A binder for this site on the damage-inducible protein DinB, from Gammaproteobacteria, has to cover a mostly helical surface on which aromatic and aliphatic side chains lie among polar and charged ones. Burying the greasy groups is generally favorable, but a polar group that loses its water needs a new hydrogen-bonding partner. All structures and binding effects here are computed estimates, which only experiments could confirm.

Target sequence: MQFAKAFQYKKWANRNLLDYGEQQFSKLPESDGTFFIRILNHTTVVDSLFISRILGEPEKYRGDNTVETPTLSALRDTMNLNDSWLVHYAESAS

Starting design, a 76-residue minibinder: MNFFKFALLRLAQAVKIFSRLDSKANEKKREEIKEEVDEIEDEEVKRFFRRLVDVAKGGAAQELLRRIVRQARELQ

The two are predicted to dock like this:
Amino acid sequence: MQFAKAFQYKKWANRNLLDYGEQQFSKLPESDGTFFIRILNHTTVVDSLFISRILGEPEKYRGDNTVETPTLSALRDTMNLNDSWLVHYAESAS
Amino acid sequence: MNFFKFALLRLAQAVKIFSRLDSKANEKKREEIKEEVDEIEDEEVKRFFRRLVDVAKGGAAQELLRRIVRQARELQ
């Protein structure tokens, strides 16, 4: 997989997971909905740590997930920002 | 770090979650998704999605998987 294409695929996959999750979220048992958010939030936290290392900035998180589970809306905002940044970074590094 | 494998792991987890919404497999839809997976050029991606088709146990999971397979095809 080409470097930039791997990030493009990741961005598209995350967007589809968020879009589909929003459509179906109210149908999930509460524990499954929480787990769904937290598996994606783990991705968001890892991406944020990676971005901080690329930029030489202080890390925003102390672990690989957060104590509190974000709302689906807050998760979407952070994932979109991180994915867009990473795609741009990967396209520029190619 | 392997961002592609990381994304694939999260997709597999989501497919398992949505398989719990309904459990009635649609064999015709499964075969249709397999045909769409076969049009993916990257062999590693194709192999991964072939495995996921068998994991997707219901309509909700199959619909999620089909959406993502189509995005993978559009990306190539």

The binder works mainly through two helices. Helix 1 runs from the target's Met1 and Tyr9 past Ile39 to Leu28, Phe35 and Phe36, while helix 4 lies along the target's Tyr9, Trp12, Leu17 and Tyr20. Each round mutates the running best, which at first is the starting design.

## Round 1: L64F

As a result of L64F, predicted affinity toward the target falls. The binder's Leu64, in helix 4, rests against the target's Leu17 and Tyr20. With phenylalanine there, no reliable bound arrangement emerges. Both residues are hydrophobic, so the likely difficulty is shape: a broad, rigid ring may not fit where a branched chain does. Leu64 stays.

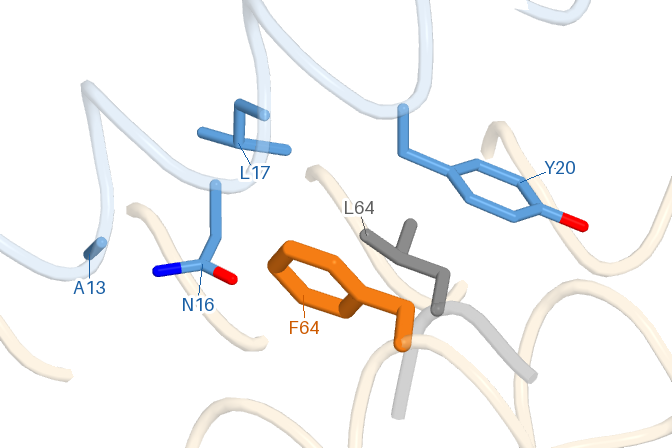
L64F near the target's Leu17 and Tyr20, with the old side chain in gray, the new one in orange and target residues in blue. Throughout, dashed lines are the polar contacts of just the one model drawn; the text follows the consensus of the predictions, so the two can differ.

## Round 2: F4Y

The F4Y variant's predicted affinity sinks below the running best. Phe4, early in the binder's helix 1, touches the target's Met1 and Tyr9. Tyrosine adds only a hydroxyl, yet the complex can no longer be placed with confidence. Perhaps that group is crowded or lacks a partner. The mutation is dropped.

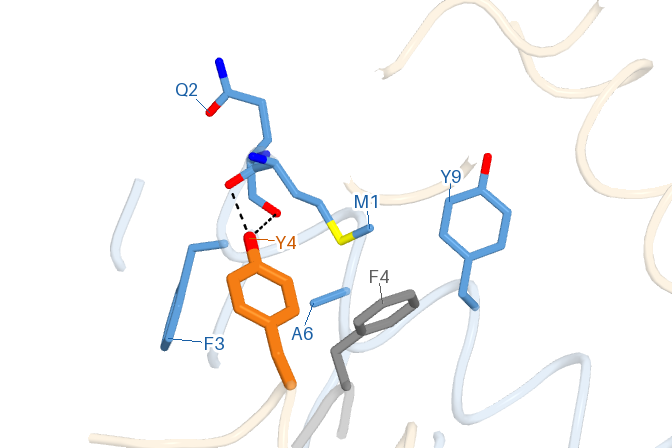
F4Y beside the target's Met1, Ala6 and Tyr9.

## Round 3: F3P

Following F3P, the modelled complex shows improved binding. The binder's Phe3 lies against the target's Phe7, Lys10 and Phe50, whereas the compact proline meets Ala6 and Phe7. In helix 4, the binder's Leu75 also gains a backbone hydrogen bond to the target's Lys5. Proline is well tolerated in a helix's first turn, and it may let the binder settle differently. This variant becomes the running best.

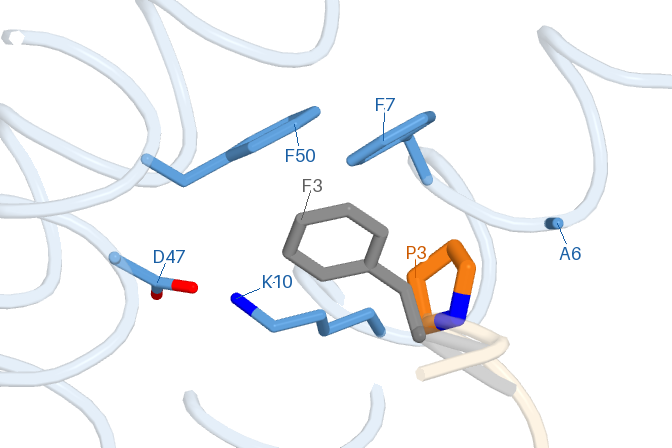
F3P with the target's Ala6, Phe7, Lys10 and Phe50.

## Round 4: L8F, F18R, F49Y and A60L

Together, L8F, F18R, F49Y and A60L are predicted to be strongly destabilizing for binding, and no dependable pose remains. Before the change, the binder's Leu8 (helix 1) and Phe49 (helix 3) touch the target's Tyr9, and Ala60 (helix 4) makes a backbone hydrogen bond to Tyr20. The binder's Phe18 nestles among the target's Tyr20, Gln24, Leu28 and Phe36. Putting a charge in that largely nonpolar patch is a plausible culprit, but the other mutations all add bulk and could contribute. None is kept.

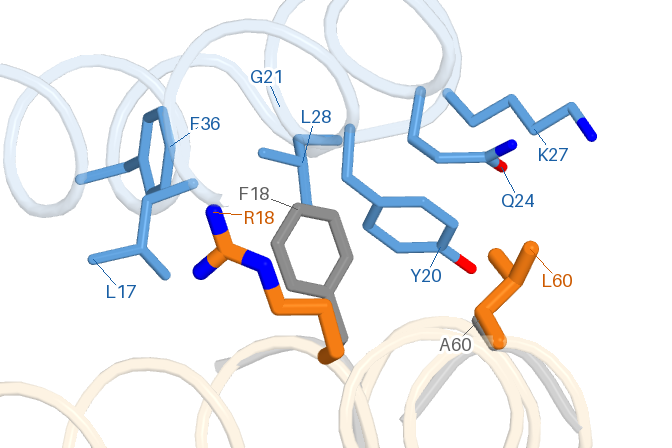
F18R and A60L, laid onto the earlier design's pose, near the target's Tyr20, Gln24, Leu28 and Phe36.

## Round 5: L64E

With L64E, the predicted association deteriorates sharply. The binder leucine's contacts with the target's Leu17 and Tyr20 give way to an uncertain pose. Glutamate would probably have to shed water here with no positive charge to compensate. Taken with round 1, this suggests that the position cares about both shape and nonpolar character. Leu64 again stays.

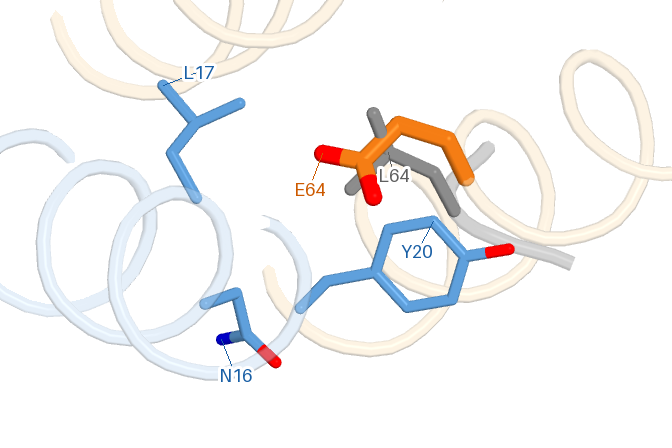
L64E, laid onto the earlier design's pose, beside the target's Asn16, Leu17 and Tyr20.

## Round 6: P3S, A7D, R10I and E74R

As a result of P3S, A7D, R10I and E74R, much predicted affinity is lost, and the binder finds no convincing placement. In the running best, its Pro3 touches the target's Ala6 and Phe7, its Ala7 touches Lys10, and its Arg10 touches Ile39. Glu74, in the binder's helix 4, has no lasting contact. Aspartate might pair with the lysine, but it favors helices poorly and is costly to bury. The cause cannot be separated out, and the set is discarded.

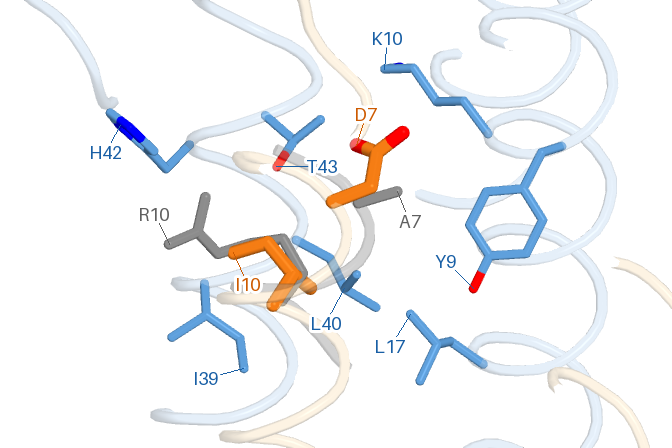
R10I and A7D with the target's Tyr9, Lys10, Ile39 and Thr43.

## Round 7: F6L

The F6L variant's predicted affinity stays about level with the running best. Phe6, in the binder's helix 1, spans the target's His42, Thr43 and Val46, while leucine reaches only Thr43. The ring's wider coverage therefore seems to add little. With no clear gain, the mutation is not carried forward.

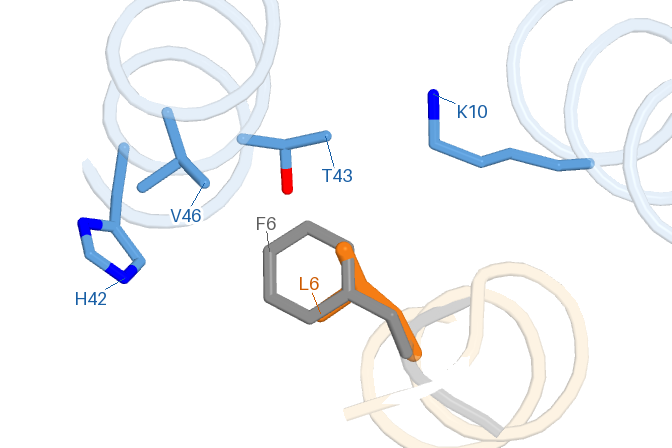
F6L near the target's His42, Thr43 and Val46.

## Round 8: I68H

Following I68H, the computed complex shows greatly improved binding. In the running best, Ile68 of the binder's helix 4 touches only the target's Asn16. Histidine lies against Trp12, Ala13, Asn16 and Leu17, hydrogen-bonds to Asn16, and makes a backbone hydrogen bond with Tyr9. A flat ring with polar nitrogens plausibly suits this mixed surface because it can both pack and hydrogen-bond.

The binder's Gln71 also gains contact with the target's Tyr9, although Glu63 leaves the target's Tyr20, and Leu75 leaves its Gln8 and Trp12. This is the new running best.

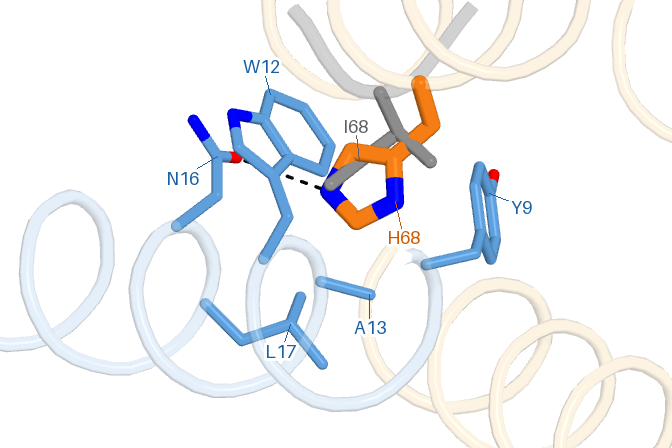
I68H among the target's Tyr9, Trp12, Ala13, Asn16 and Leu17.

## Round 9: N2L

N2L is predicted to be destabilizing for binding. Asn2, in the loop before the binder's helix 1, only grazes the target's Ala6, and leucine makes no persistent contact. The binder's Phe4 also loses the target's Ala6, and Leu8 loses its Tyr9. Asparagine often caps the start of a helix, so the effect may be indirect. Asn2 is retained.

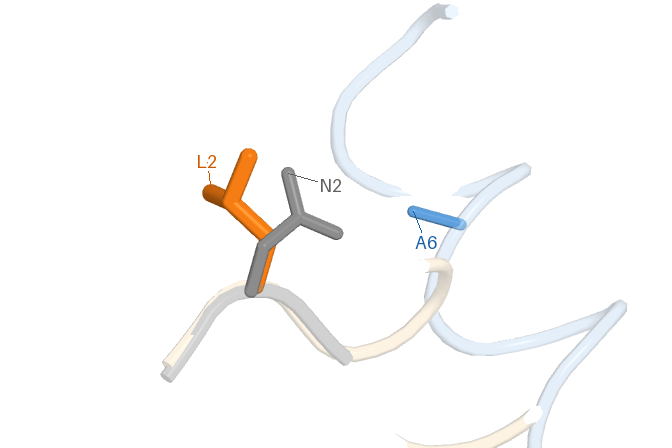
N2L beside the target's Ala6.

## Round 10: R10I, V45L, H68F and Q71V

With R10I, V45L, H68F and Q71V, the modelled association weakens. The binder's Ile10 touches the target's Leu17 and Ile39 but gives up arginine's hydrogen bonds to Thr43 and the Ile39 backbone. The binder's Phe68 keeps much of histidine's packing and the backbone bond with the target's Tyr9, but loses Asn16. Position 71 of the binder still meets the target's Tyr9 and Trp12, and position 45, in helix 3, remains out of contact. Lost hydrogen bonds are a reasonable explanation, though no mutation is isolated. The running best stands.

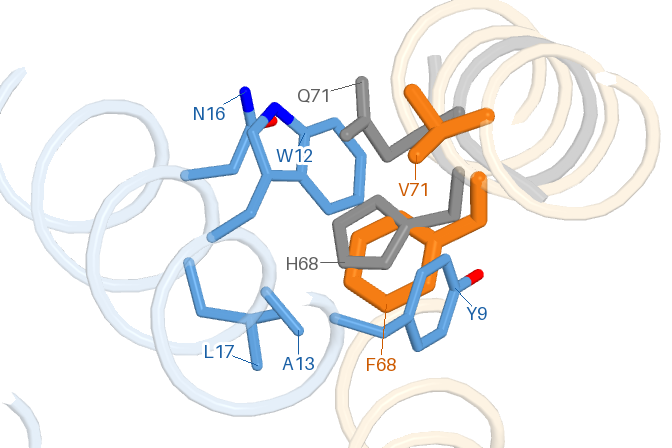
H68F and Q71V with the target's Tyr9, Trp12, Asn16 and Leu17.

## Round 11: I17A

As a result of I17A, computed affinity drops. Ile17, in the binder's helix 1, fits against the target's Leu28, Phe35 and Phe36, whereas alanine just brushes Leu28 and Asp32. Neighboring binder residues pick up contacts, but these apparently cannot replace a well-filled hydrophobic patch. Ile17 stays.

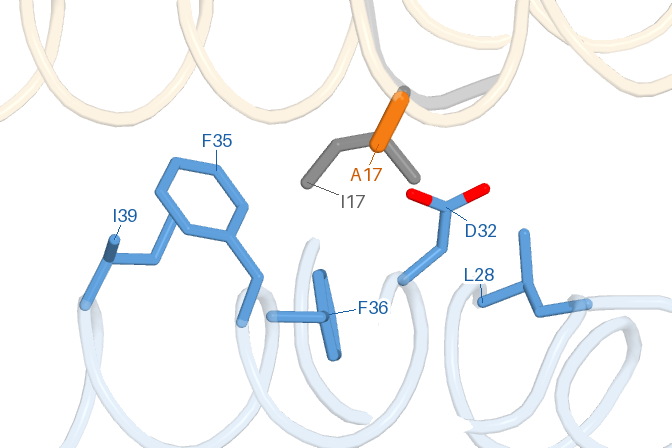
I17A near the target's Leu28, Asp32, Phe35 and Phe36.

## Round 12: R10T

The R10T variant's predicted affinity is much the same as that of the running best. The binder's threonine preserves the hydrogen bond to the target's Thr43 while losing both the packing and the backbone bond at Ile39. The binder's Ile17 also slips from the target's Leu28. A small polar residue thus seems sufficient at position 10, but Arg10 remains.

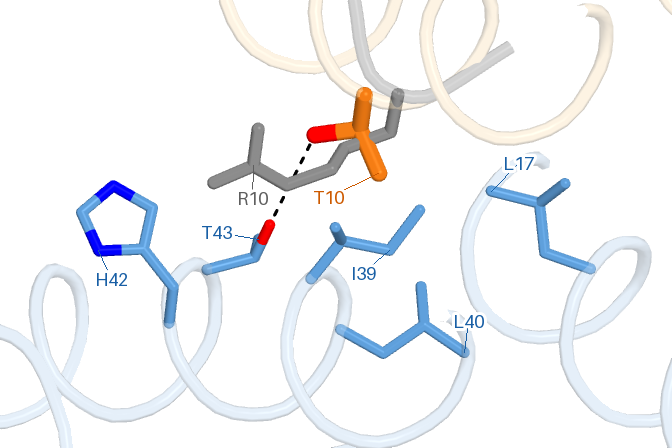
R10T beside the target's Ile39 and Thr43.

## Round 13: A72L

Following A72L, the modelled complex shows essentially unchanged binding. Either residue, in the binder's helix 4, touches the target's Tyr9. Elsewhere there are trades: the binder's Arg10 gains the target's Leu40 and His42, while His68 loses its backbone bond with the target's Tyr9. The extra bulk brings no evident net benefit and is not adopted.

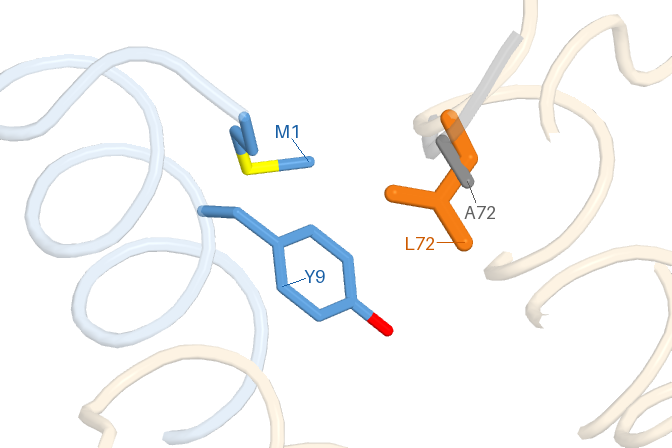
A72L near the target's Met1 and Tyr9.

## Round 14: F6T, N26D, Q71K and L75M

The combination of F6T, N26D, Q71K and L75M is predicted to be stabilizing for binding. The binder's Met75 keeps leucine's backbone bond with the target's Lys5 and its contact with Tyr9, and adds packing against Lys5 and Gln8. The binder's Lys71, like glutamine, lies against the target's Tyr9 and Trp12, where a positive charge could suit the rings. Its Thr6 only skims the target's Lys10 and Thr43, losing Val46, and its loop position 26 stays out of contact.

The binder's Glu63 also regains the target's Tyr20, while Leu8 loses its Tyr9. Credit belongs to the group, which is carried forward as the running best.

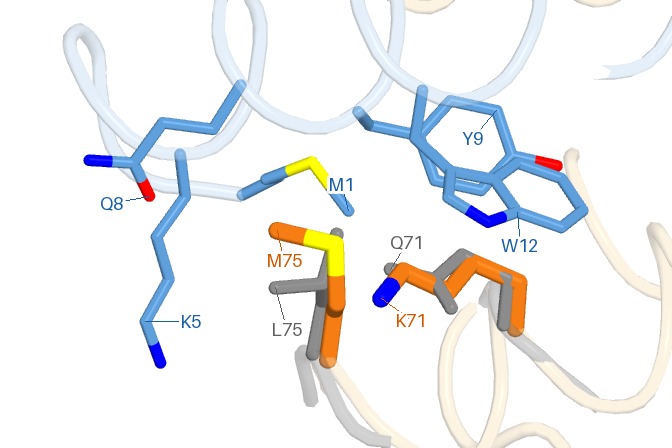
L75M and Q71K with the target's Lys5, Gln8, Tyr9 and Trp12.

## Round 15: F4L

With F4L, the predicted association seems to hold. The binder's Phe4 touches the target's Met1, Ala6 and Tyr9, and leucine keeps only Tyr9, while the binder's Met1 gains the target's Asp47. Set beside round 2, this suggests that a smaller nonpolar group is easier to accommodate than an added hydroxyl. Phe4 is kept.

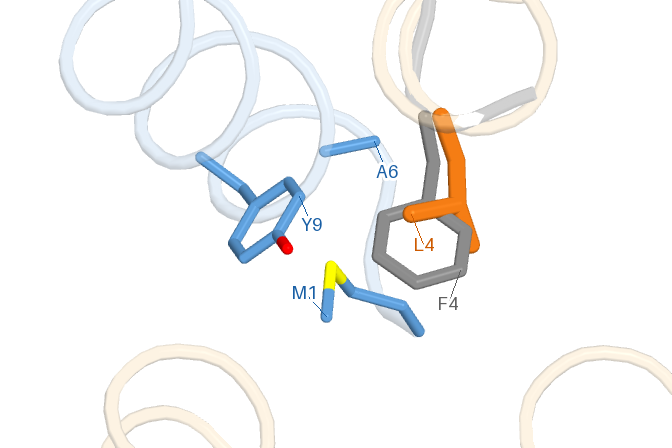
F4L beside the target's Met1, Ala6 and Tyr9.

## Round 16: Q13A, L64G, H68F and K71V

As a result of Q13A, L64G, H68F and K71V, predicted affinity falls steeply, leaving no trustworthy pose. The binder's Gln13 had touched the target's Ile39, and its Leu64, His68 and Lys71 had covered the target helix from Tyr9 to Tyr20. Glycine removes a side chain and loosens helices, while phenylalanine cannot reproduce histidine's side-chain hydrogen bonding. Either could matter, as could the other mutations, and the set is dropped.

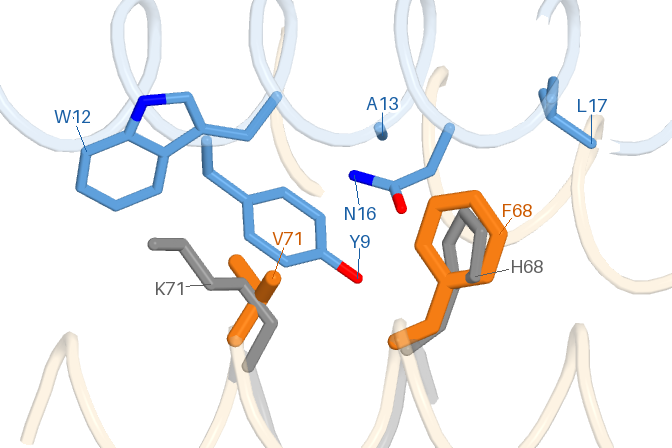
H68F and K71V with the target's Tyr9, Trp12, Asn16 and Leu17.

## Round 17: M75A

The M75A variant's predicted affinity stays roughly level with the running best. The binder's Met75 packs against the target's Lys5, Gln8 and Tyr9 and makes a backbone bond with Lys5, while alanine has only glancing contact with Met1, Lys5 and Tyr9. Methionine's contacts thus seem dispensable, a caution against crediting it with the gain in round 14. The mutation is not adopted.

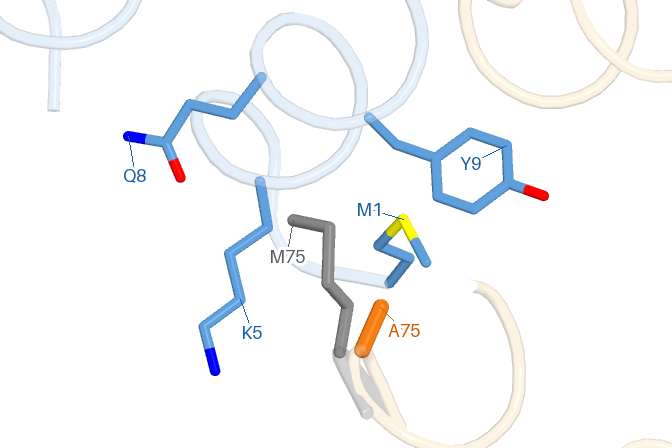
M75A near the target's Met1, Lys5, Gln8 and Tyr9.

## What this target wants

The overall best is the round 14 design, which carries F3P, F6T, N26D, I68H, Q71K and L75M. It has a confidently modelled interface and is predicted to bind far better than the starting design.

Final sequence: MNPFKTALLRLAQAVKIFSRLDSKADEKKREEIKEEVDEIEDEEVKRFFRRLVDVAKGGAAQELLRRHVRKAREMQ

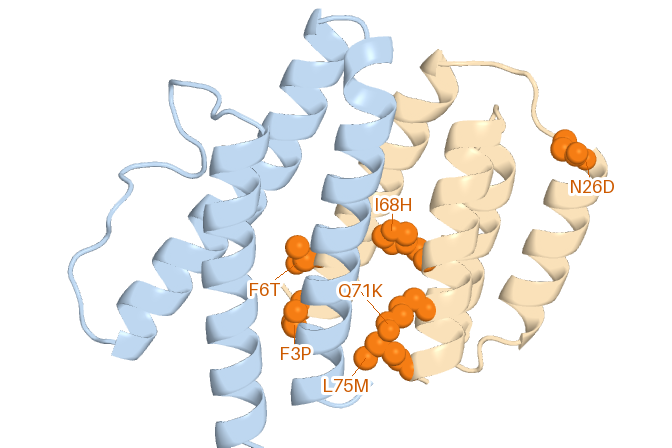
The whole final complex, with the target in pale blue, the binder in pale orange and side chains that differ from the start as orange spheres.

The predictions favor nonpolar anchors of the right shape: leucine at binder position 64 against the target's Leu17 and Tyr20, and isoleucine at 17 against its Leu28, Phe35 and Phe36. The binder's Phe18 adjoins both patches, though it is never tested alone. At binder position 68, they favor histidine, which combines packing with a hydrogen bond to the target's Asn16 and gives a large computed gain by itself.

Near the binder's N-terminus, the predictions favor asparagine at 2, proline at 3, and phenylalanine or leucine at 4. Position 10 accepts arginine or threonine, each hydrogen-bonded to the target's Thr43, and positions 6, 72 and 75 tolerate changes in size. They disfavor a ring or a negative charge at binder position 64, a hydroxyl on the ring at 4, leucine at 2, and trimming 17 to alanine.